Researcher: The target is a ribosomal protein S18 acetylase RimI-like enzyme from Bacillota: MKIRRIQEADLWTVAYIIRRNLDEVMAEQHSPAVIEKYKNQNTQEKLLKQMDWKEIYVVEDHSGIIATGAIASFGGQNKPRYSISNFFVKPELQHKGVGKLLMEHLLNEARKKNALTLHVPSSNNAVAFYEKMGFVTDKIQDDREDEITWLTMAMK

The starting design is a 64-residue minibinder: MEEILNQPVDSVESFSEKLARVLEKLSEEEKEELVRRLKEYFSDKFLSQVLKNEKVQKALRERR

The two are predicted to dock like this:
């Protein structure tokens, strides 16, 4: 397996992996309205725009792209805050260590960037995974309208 | 005002919608202060996309 930066040629495949996760995994625990909102935010065109401010990675094996995940700086120079977003593994390949491999890569990237804090928005089905990776639920952030649980890791 | 500055972000669209709602409730002086603080708290790449957002621009132009 190889982890690399996304290329424009990958955008259709990445959008497809995201859409499969929304339809096949997240839809079991989230409202149709929220599922539709996330589909509209992660079309091929929208992902191209996200490349301007996010570092998007893909996991690739002999079958092609099997996972995606992004890290982005949103804090200013004096408060280096980063977020992880669009973190998805092909549904049939979940729970086989692919997610852990990709998350370890993103954590290493955060350390290289001297991130102060790392933040991830979680669907209901993913909270346990992020907790196992060392994230802690942010009880102050209320994103109930979007059905998101924010989790945070202090890097220093 | 402090709540929006400390909010974690993963989406220009979602943050812009929240920011526009906050801006709609502010005086011109408060809007100017918030924009100044946004430049202090958020990265240039992220903020440039937020400030170009149509809902944010509309909220900045409206008078309270």

How does it sit on the target?

Modeller: Every structure and outcome here is a computed prediction, not a measurement. One binder loop lays Pro8, Val9 and Asp10 across a target surface that includes Phe74, Pro121 and Trp150. Binder Tyr41 and Ser43 hydrogen-bond to the target backbone from Ser73 to Gly76, while binder Val12 and Phe46 rest against target Trp53. From the binder's second helix, Lys18 and Arg21 form salt bridges with target Asp143 and Glu145.

Researcher: How would you classify the binder mutant with p.Pro8Tyr and p.Glu17Gln?

Modeller: Neutral for predicted affinity. Binder Tyr8 keeps proline's contacts with target His119, Gln141 and Trp150, reaches Phe74, and hydrogen-bonds to Asp138 and Gln141. Binder Gln17 hydrogen-bonds to target Lys37, which the glutamate only grazes. These extra contacts bring no clear gain, so the starting design remains the running best.

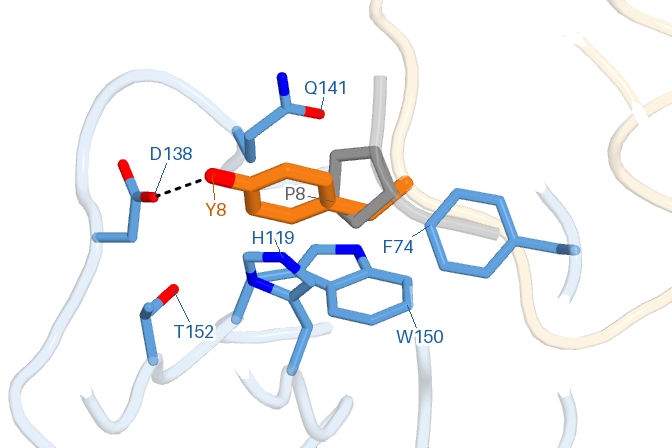
Binder p.Pro8Tyr is shown near target Phe74, His119, Asp138, Gln141 and Trp150, with the old side chain gray, the new one orange and target residues blue. Each close-up shows one of several predicted models, with close polar atoms joined by dashes; the text follows the consensus of the predictions, so the two can differ.

Researcher: If we introduce p.Lys45Tyr, should the binder improve?

Modeller: No, expect no meaningful change. In the binder's fourth helix, tyrosine turns a glancing approach to target Asp52 and Trp53 into packing. However, binder Ser43 loses contacts with target Ser73 and Phe74, which may offset that.

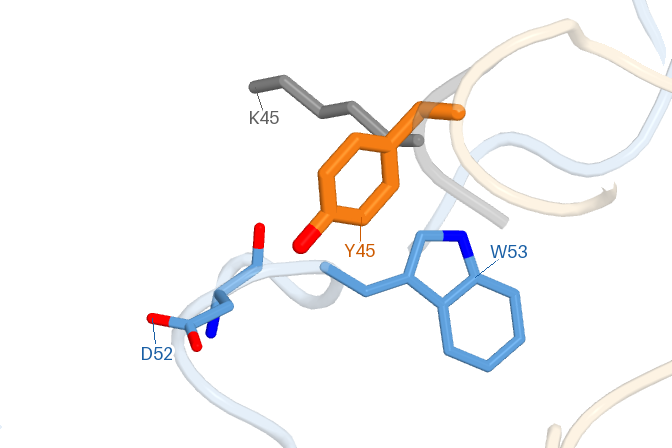
Binder p.Lys45Tyr is shown beside target Asp52 and Trp53.

Researcher: Does p.Ser43Glu help or hurt?

Modeller: Neither, as modelled. The glutamate touches and hydrogen-bonds to target Ser73 but gives up serine's backbone bonds to target Phe74 and Gly75. A new salt bridge between binder Glu13 and target Lys46 may compensate.

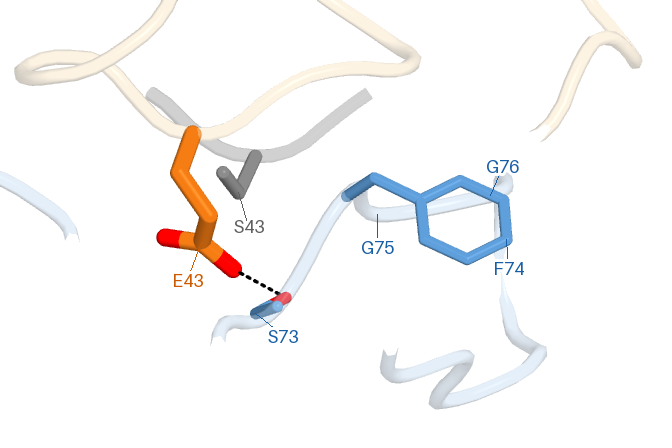
Binder p.Ser43Glu appears with target Ser73 through Gly76.

Researcher: How does p.Val9Tyr with p.Glu13Arg classify?

Modeller: Strongly affinity-reducing, by prediction. Binder Val9 normally sits against target Phe74, its backbone bonded to target Ser83, while binder Glu13 only brushes target Gln41 and Lys46. The mutant cannot be placed reliably. Tyrosine may crowd the loop, or arginine may repel that lysine, but the two effects cannot be separated.

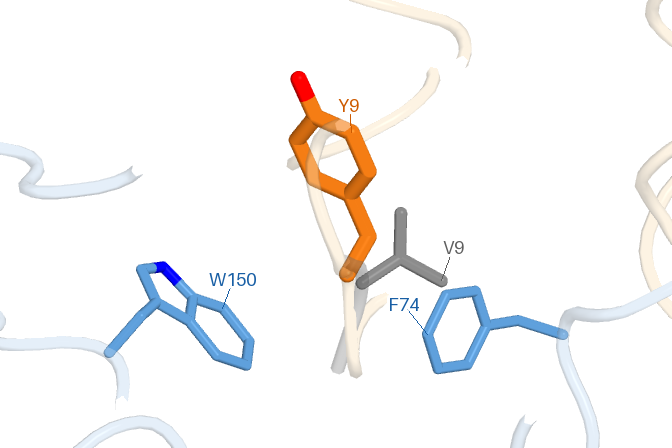
Binder p.Val9Tyr is shown with target Phe74 and Trp150.

Researcher: Should we expect an improvement from p.Phe46Trp?

Modeller: No, expect a decline. Phe46, in the binder's fourth helix, leans on target Trp53. The larger double ring may fit poorly there, though this mutant's position is too uncertain to show its contacts.

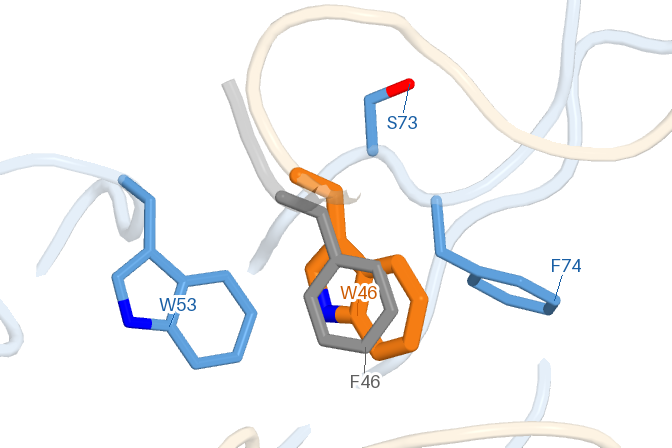
Binder p.Phe46Trp appears beside target Trp53, Ser73 and Phe74.

Researcher: Does combining p.Phe46Asp with p.Gln49Ser help or hurt?

Modeller: It is predicted to hurt badly, and no dependable binding arrangement emerges. Aspartate puts a charge where a hydrophobic ring meets target Trp53, and burying an unpaired charge is costly. Binder Gln49 only skims target Lys49, Asp52 and Trp53, so position 46 is the likelier cause, although it is not isolated here.

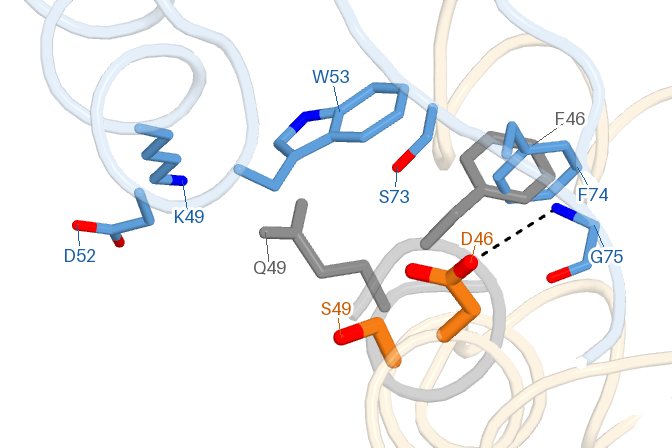
Binder p.Phe46Asp and p.Gln49Ser are shown with target Lys49, Asp52, Trp53 and Phe74.

Researcher: Where would you place p.Ser14His with p.Phe42Thr?

Modeller: In the neutral class for predicted affinity. Histidine trades serine's hydrogen bond to target Gln41 for bonds to target Asp143 and Asp146. Threonine loses the loop phenylalanine's packing against target Phe74, and neighbouring binder Tyr41 loses its backbone bonds to the target. Gains and losses may cancel.

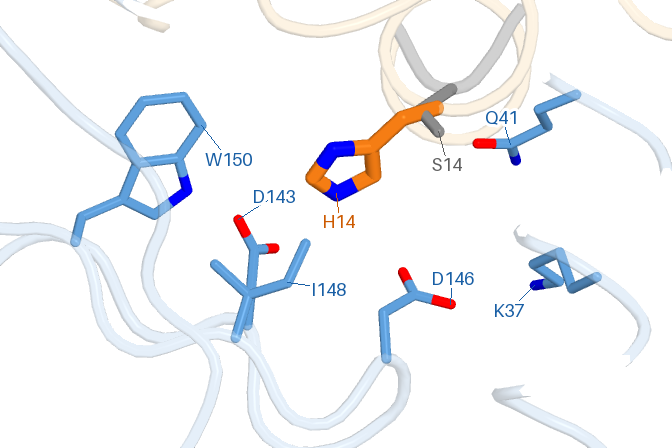
Binder p.Ser14His appears with target Gln41, Asp143 and Asp146.

Researcher: Would p.Glu13Ala improve the binder?

Modeller: No, expect much the same result. This second-helix glutamate hardly reaches target Gln41 and Lys46, and alanine still brushes Gln41, so there seems little to lose.

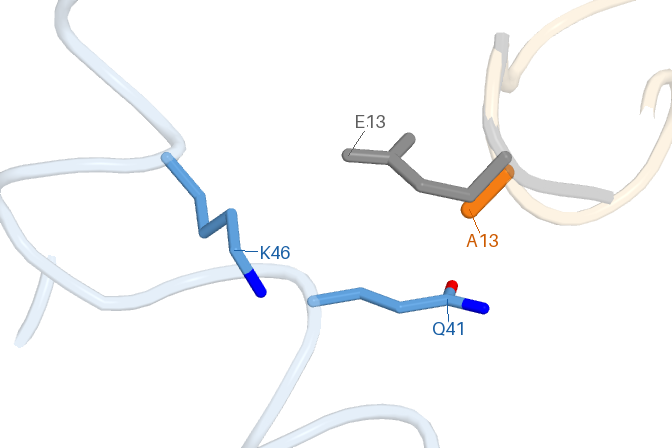
Binder p.Glu13Ala is shown near target Gln41 and Lys46.

Researcher: Is p.Phe46Tyr a help or a hindrance?

Modeller: A predicted hindrance. The ring still meets target Trp53, but binder Ser43 stops packing against target Phe74. The added hydroxyl may be too polar or too bulky for this spot.

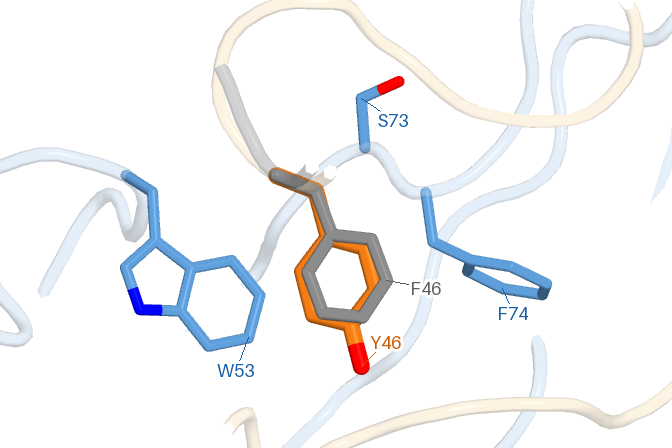
Binder p.Phe46Tyr appears with target Trp53, Ser73 and Phe74.

Researcher: Is p.Asp10Asn enhancing, reducing or neutral?

Modeller: Neutral for modelled affinity. Asparagine preserves the loop's backbone bond to target Lys54 and its packing against target Pro121 and Trp150. The negative charge appears dispensable.

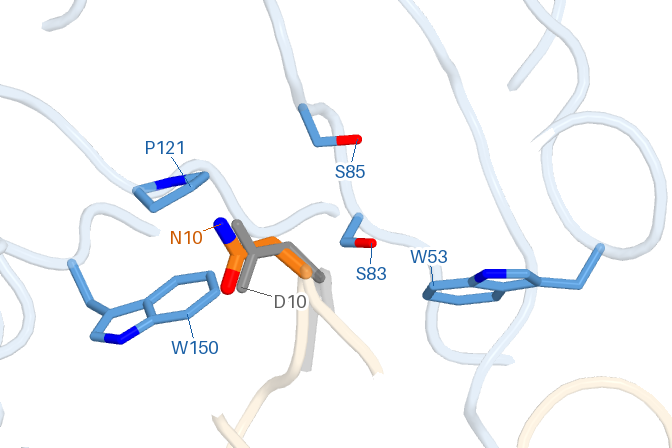
Binder p.Asp10Asn is shown with target Ser85, Pro121 and Trp150.

Researcher: If we introduce p.Glu24Arg, should we expect a gain?

Modeller: No, expect no real difference. Neither side chain at this second-helix position makes lasting contact with the target, which probably explains why reversing the charge is tolerated. The starting design is still the running best.

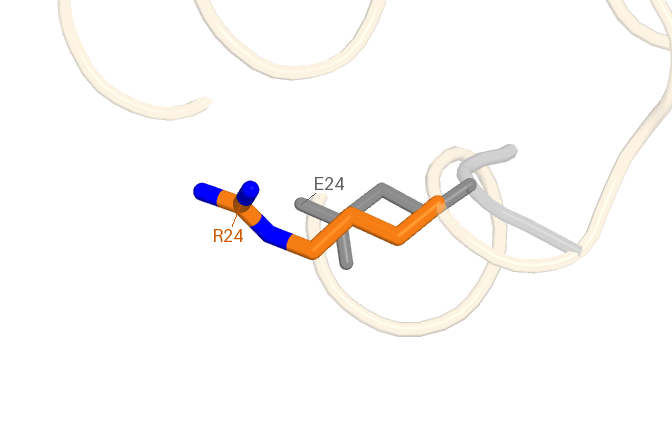
Binder p.Glu24Arg is shown with no target residue close enough to draw.

Researcher: Do p.Ser43His and p.Phe46Leu together help or hurt?

Modeller: They help in the prediction, and both enter the running best. Binder Leu46 reaches target Phe74 as well as Trp53, perhaps because a branched side chain fits those rings better than a flat one. Binder His43 lies against target Ser73 and Phe74, keeping the backbone bond to Phe74 but not serine's other hydrogen bonds. Elsewhere, binder Ser11 and Glu13 engage target Gln41, and Glu13 pairs with target Lys46. Neither mutation can take the credit alone.

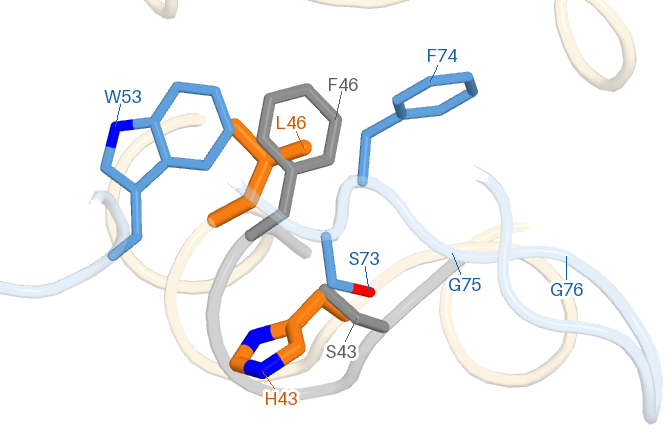
Binder p.Ser43His and p.Phe46Leu appear with target Trp53 and Ser73 through Gly76.

Researcher: On that background, how would you classify p.Lys18Glu?

Modeller: As predicted to reduce affinity. The salt bridge to target Asp143 disappears, as does the one between binder Arg21 and target Glu145. Glutamate finds no stable partner and is probably repelled by this acidic patch.

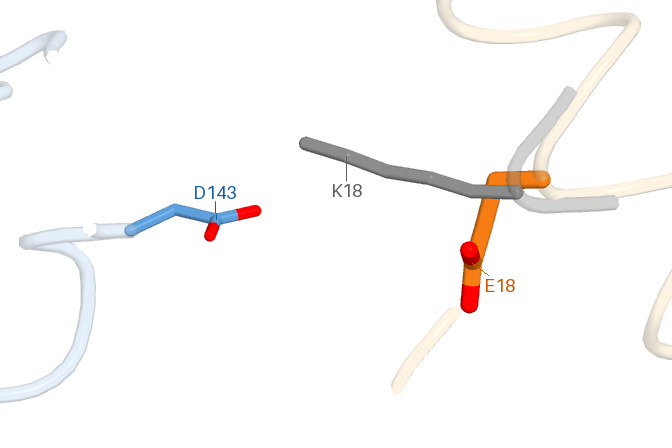
Binder p.Lys18Glu is shown near target Asp143.

Researcher: Should p.Asp10Tyr make the binder better?

Modeller: Yes, improvement is expected, and it joins the running best. Tyrosine retains the backbone bond to target Lys54 and the contacts with Pro121 and Trp150, then extends to target Tyr38 and Ile148. Since asparagine removes the charge without benefit, the gain plausibly comes from the ring covering more hydrophobic surface.

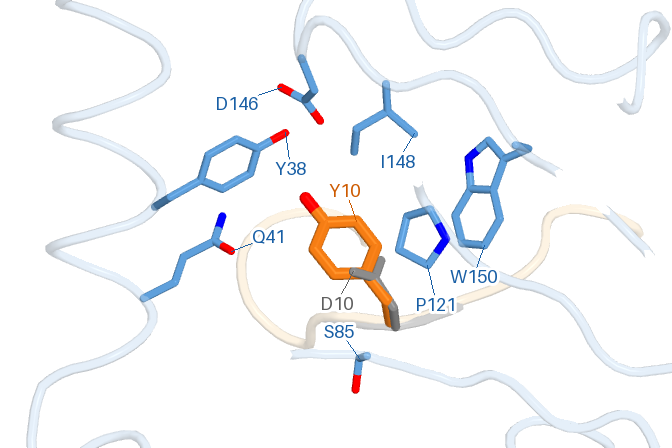
Binder p.Asp10Tyr appears among target Tyr38, Pro121, Ile148 and Trp150.

Researcher: Does p.Val9Ser with p.Arg21Met help or hurt?

Modeller: It hurts greatly, as computed, leaving no trustworthy placement. Serine lacks the hydrophobic surface that valine offers target Phe74, and methionine cannot replace arginine's salt bridge to target Glu145. Either loss, or both, could be responsible.

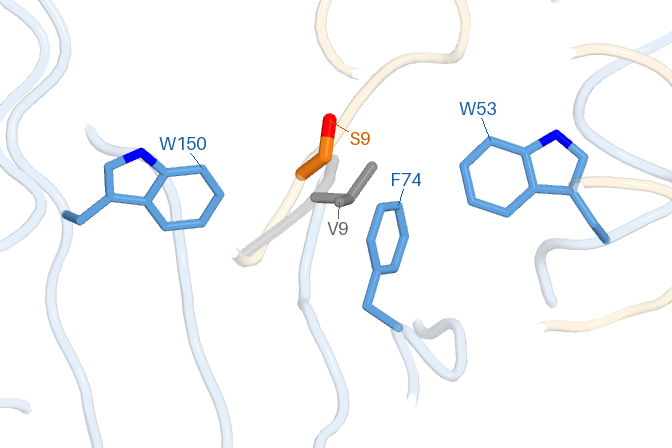
Binder p.Val9Ser is shown with target Trp53, Phe74 and Trp150.

Researcher: Which class fits p.Glu13Pro with p.Phe42Leu?

Modeller: Sharply affinity-reducing in the prediction, with the binding geometry unresolved. In the running best, binder Glu13 touches target Gln41 and pairs with target Lys46, while binder Phe42 rests on target Phe74. Alanine at 13 and threonine at 42 are tolerated in earlier mutants, so proline distorting the second helix is a reasonable suspicion. The background differs, though, and leucine may contribute.

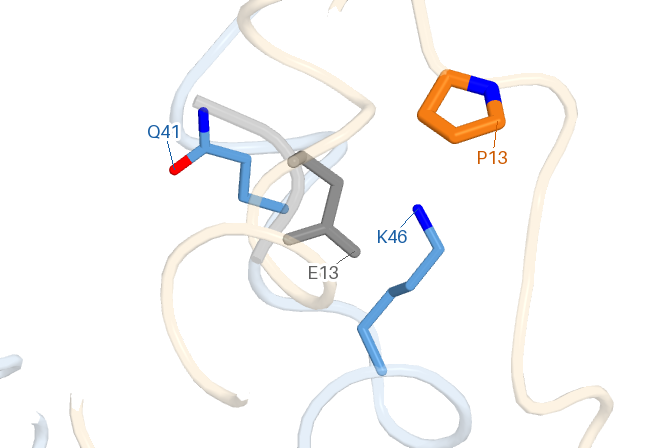
Binder p.Glu13Pro is overlaid on the earlier design's pose, near target Gln41 and Lys46.

Researcher: Would we expect p.Tyr10Glu to improve things?

Modeller: No, expect a large decline. Glutamate keeps the backbone bond to target Lys54 and touches target Ser85, Pro121 and Trp150, but loses Tyr38 and Ile148. Aspartate fares about as well as asparagine here, so charge alone seems an incomplete explanation. Losing the ring while pushing a charge farther into a hydrophobic site may be the cost.

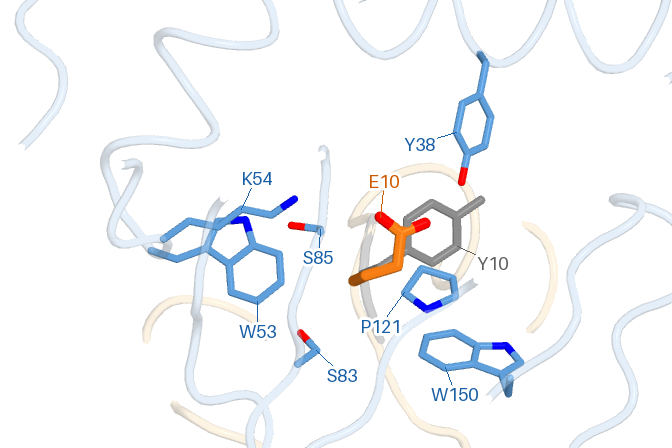
Binder p.Tyr10Glu appears with target Tyr38, Lys54, Ser85, Pro121 and Trp150.

Researcher: Does p.His43Asn help or hurt?

Modeller: It is predicted to help, and it is carried forward. In the running best, binder His43 has backbone bonds to both Phe74 and Gly75 of the target. Asparagine keeps these and the Phe74 packing, and replaces packing against target Ser73 with a hydrogen bond to its backbone. A compact polar group may suit this edge, although the original serine makes the same contacts and is not compared on this background.

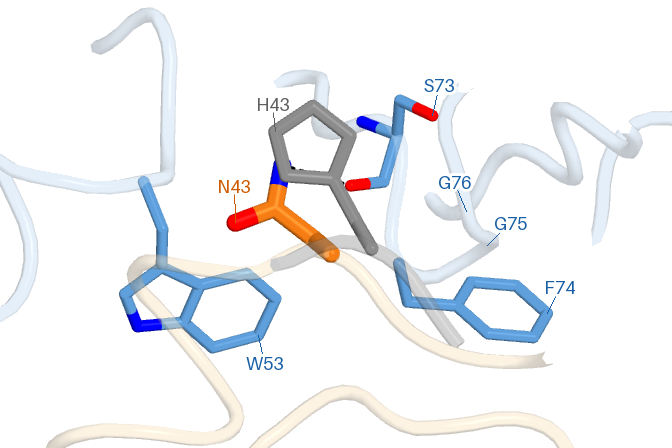
Binder p.His43Asn is shown with target Trp53 and Ser73 through Gly76.

Researcher: Which design is best overall?

Modeller: The one carrying p.Asp10Tyr, p.Ser43Asn and p.Phe46Leu, which is predicted to be far better than the start and has a confidently modelled interface: MEEILNQPVYSVESFSEKLARVLEKLSEEEKEELVRRLKEYFNDKLLSQVLKNEKVQKALRERR

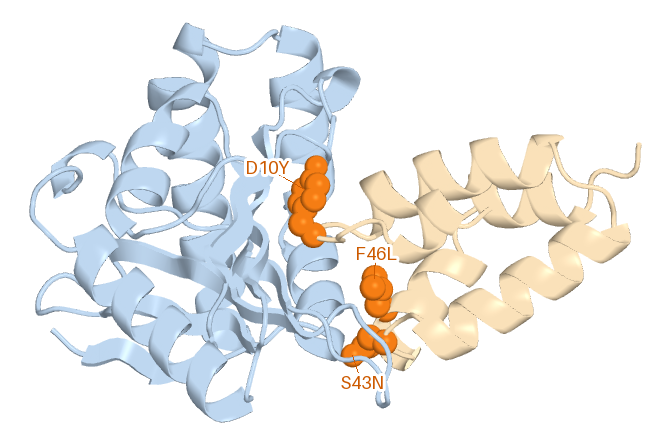
The whole final complex shows the target in pale blue and the binder in pale orange, with side chains that differ from the start as orange spheres.

Researcher: What does this target want from a binder?

Modeller: The predictions favor an aromatic ring at binder position 10, against target Pro121, Ile148 and Trp150; its contact with target Tyr38 does not persist in the final design. At 43 they favor a compact hydrogen-bonding residue alongside target Ser73 to Gly75. At 46 they point to a moderate hydrophobic side chain against target Trp53 and Phe74, though leucine's benefit is seen only with a change at 43. They also support keeping binder Lys18 positive opposite target Asp143 and, less certainly, retaining Val9 and Arg21, whose mutations come only in pairs.

They disfavor glutamate at binder positions 10 and 18, larger or more polar residues at 46, and possibly proline in the second helix. Extra contacts at binder positions 8, 17 and 45 bring no clear predicted benefit, so how a side chain fits appears to matter more than how much it touches.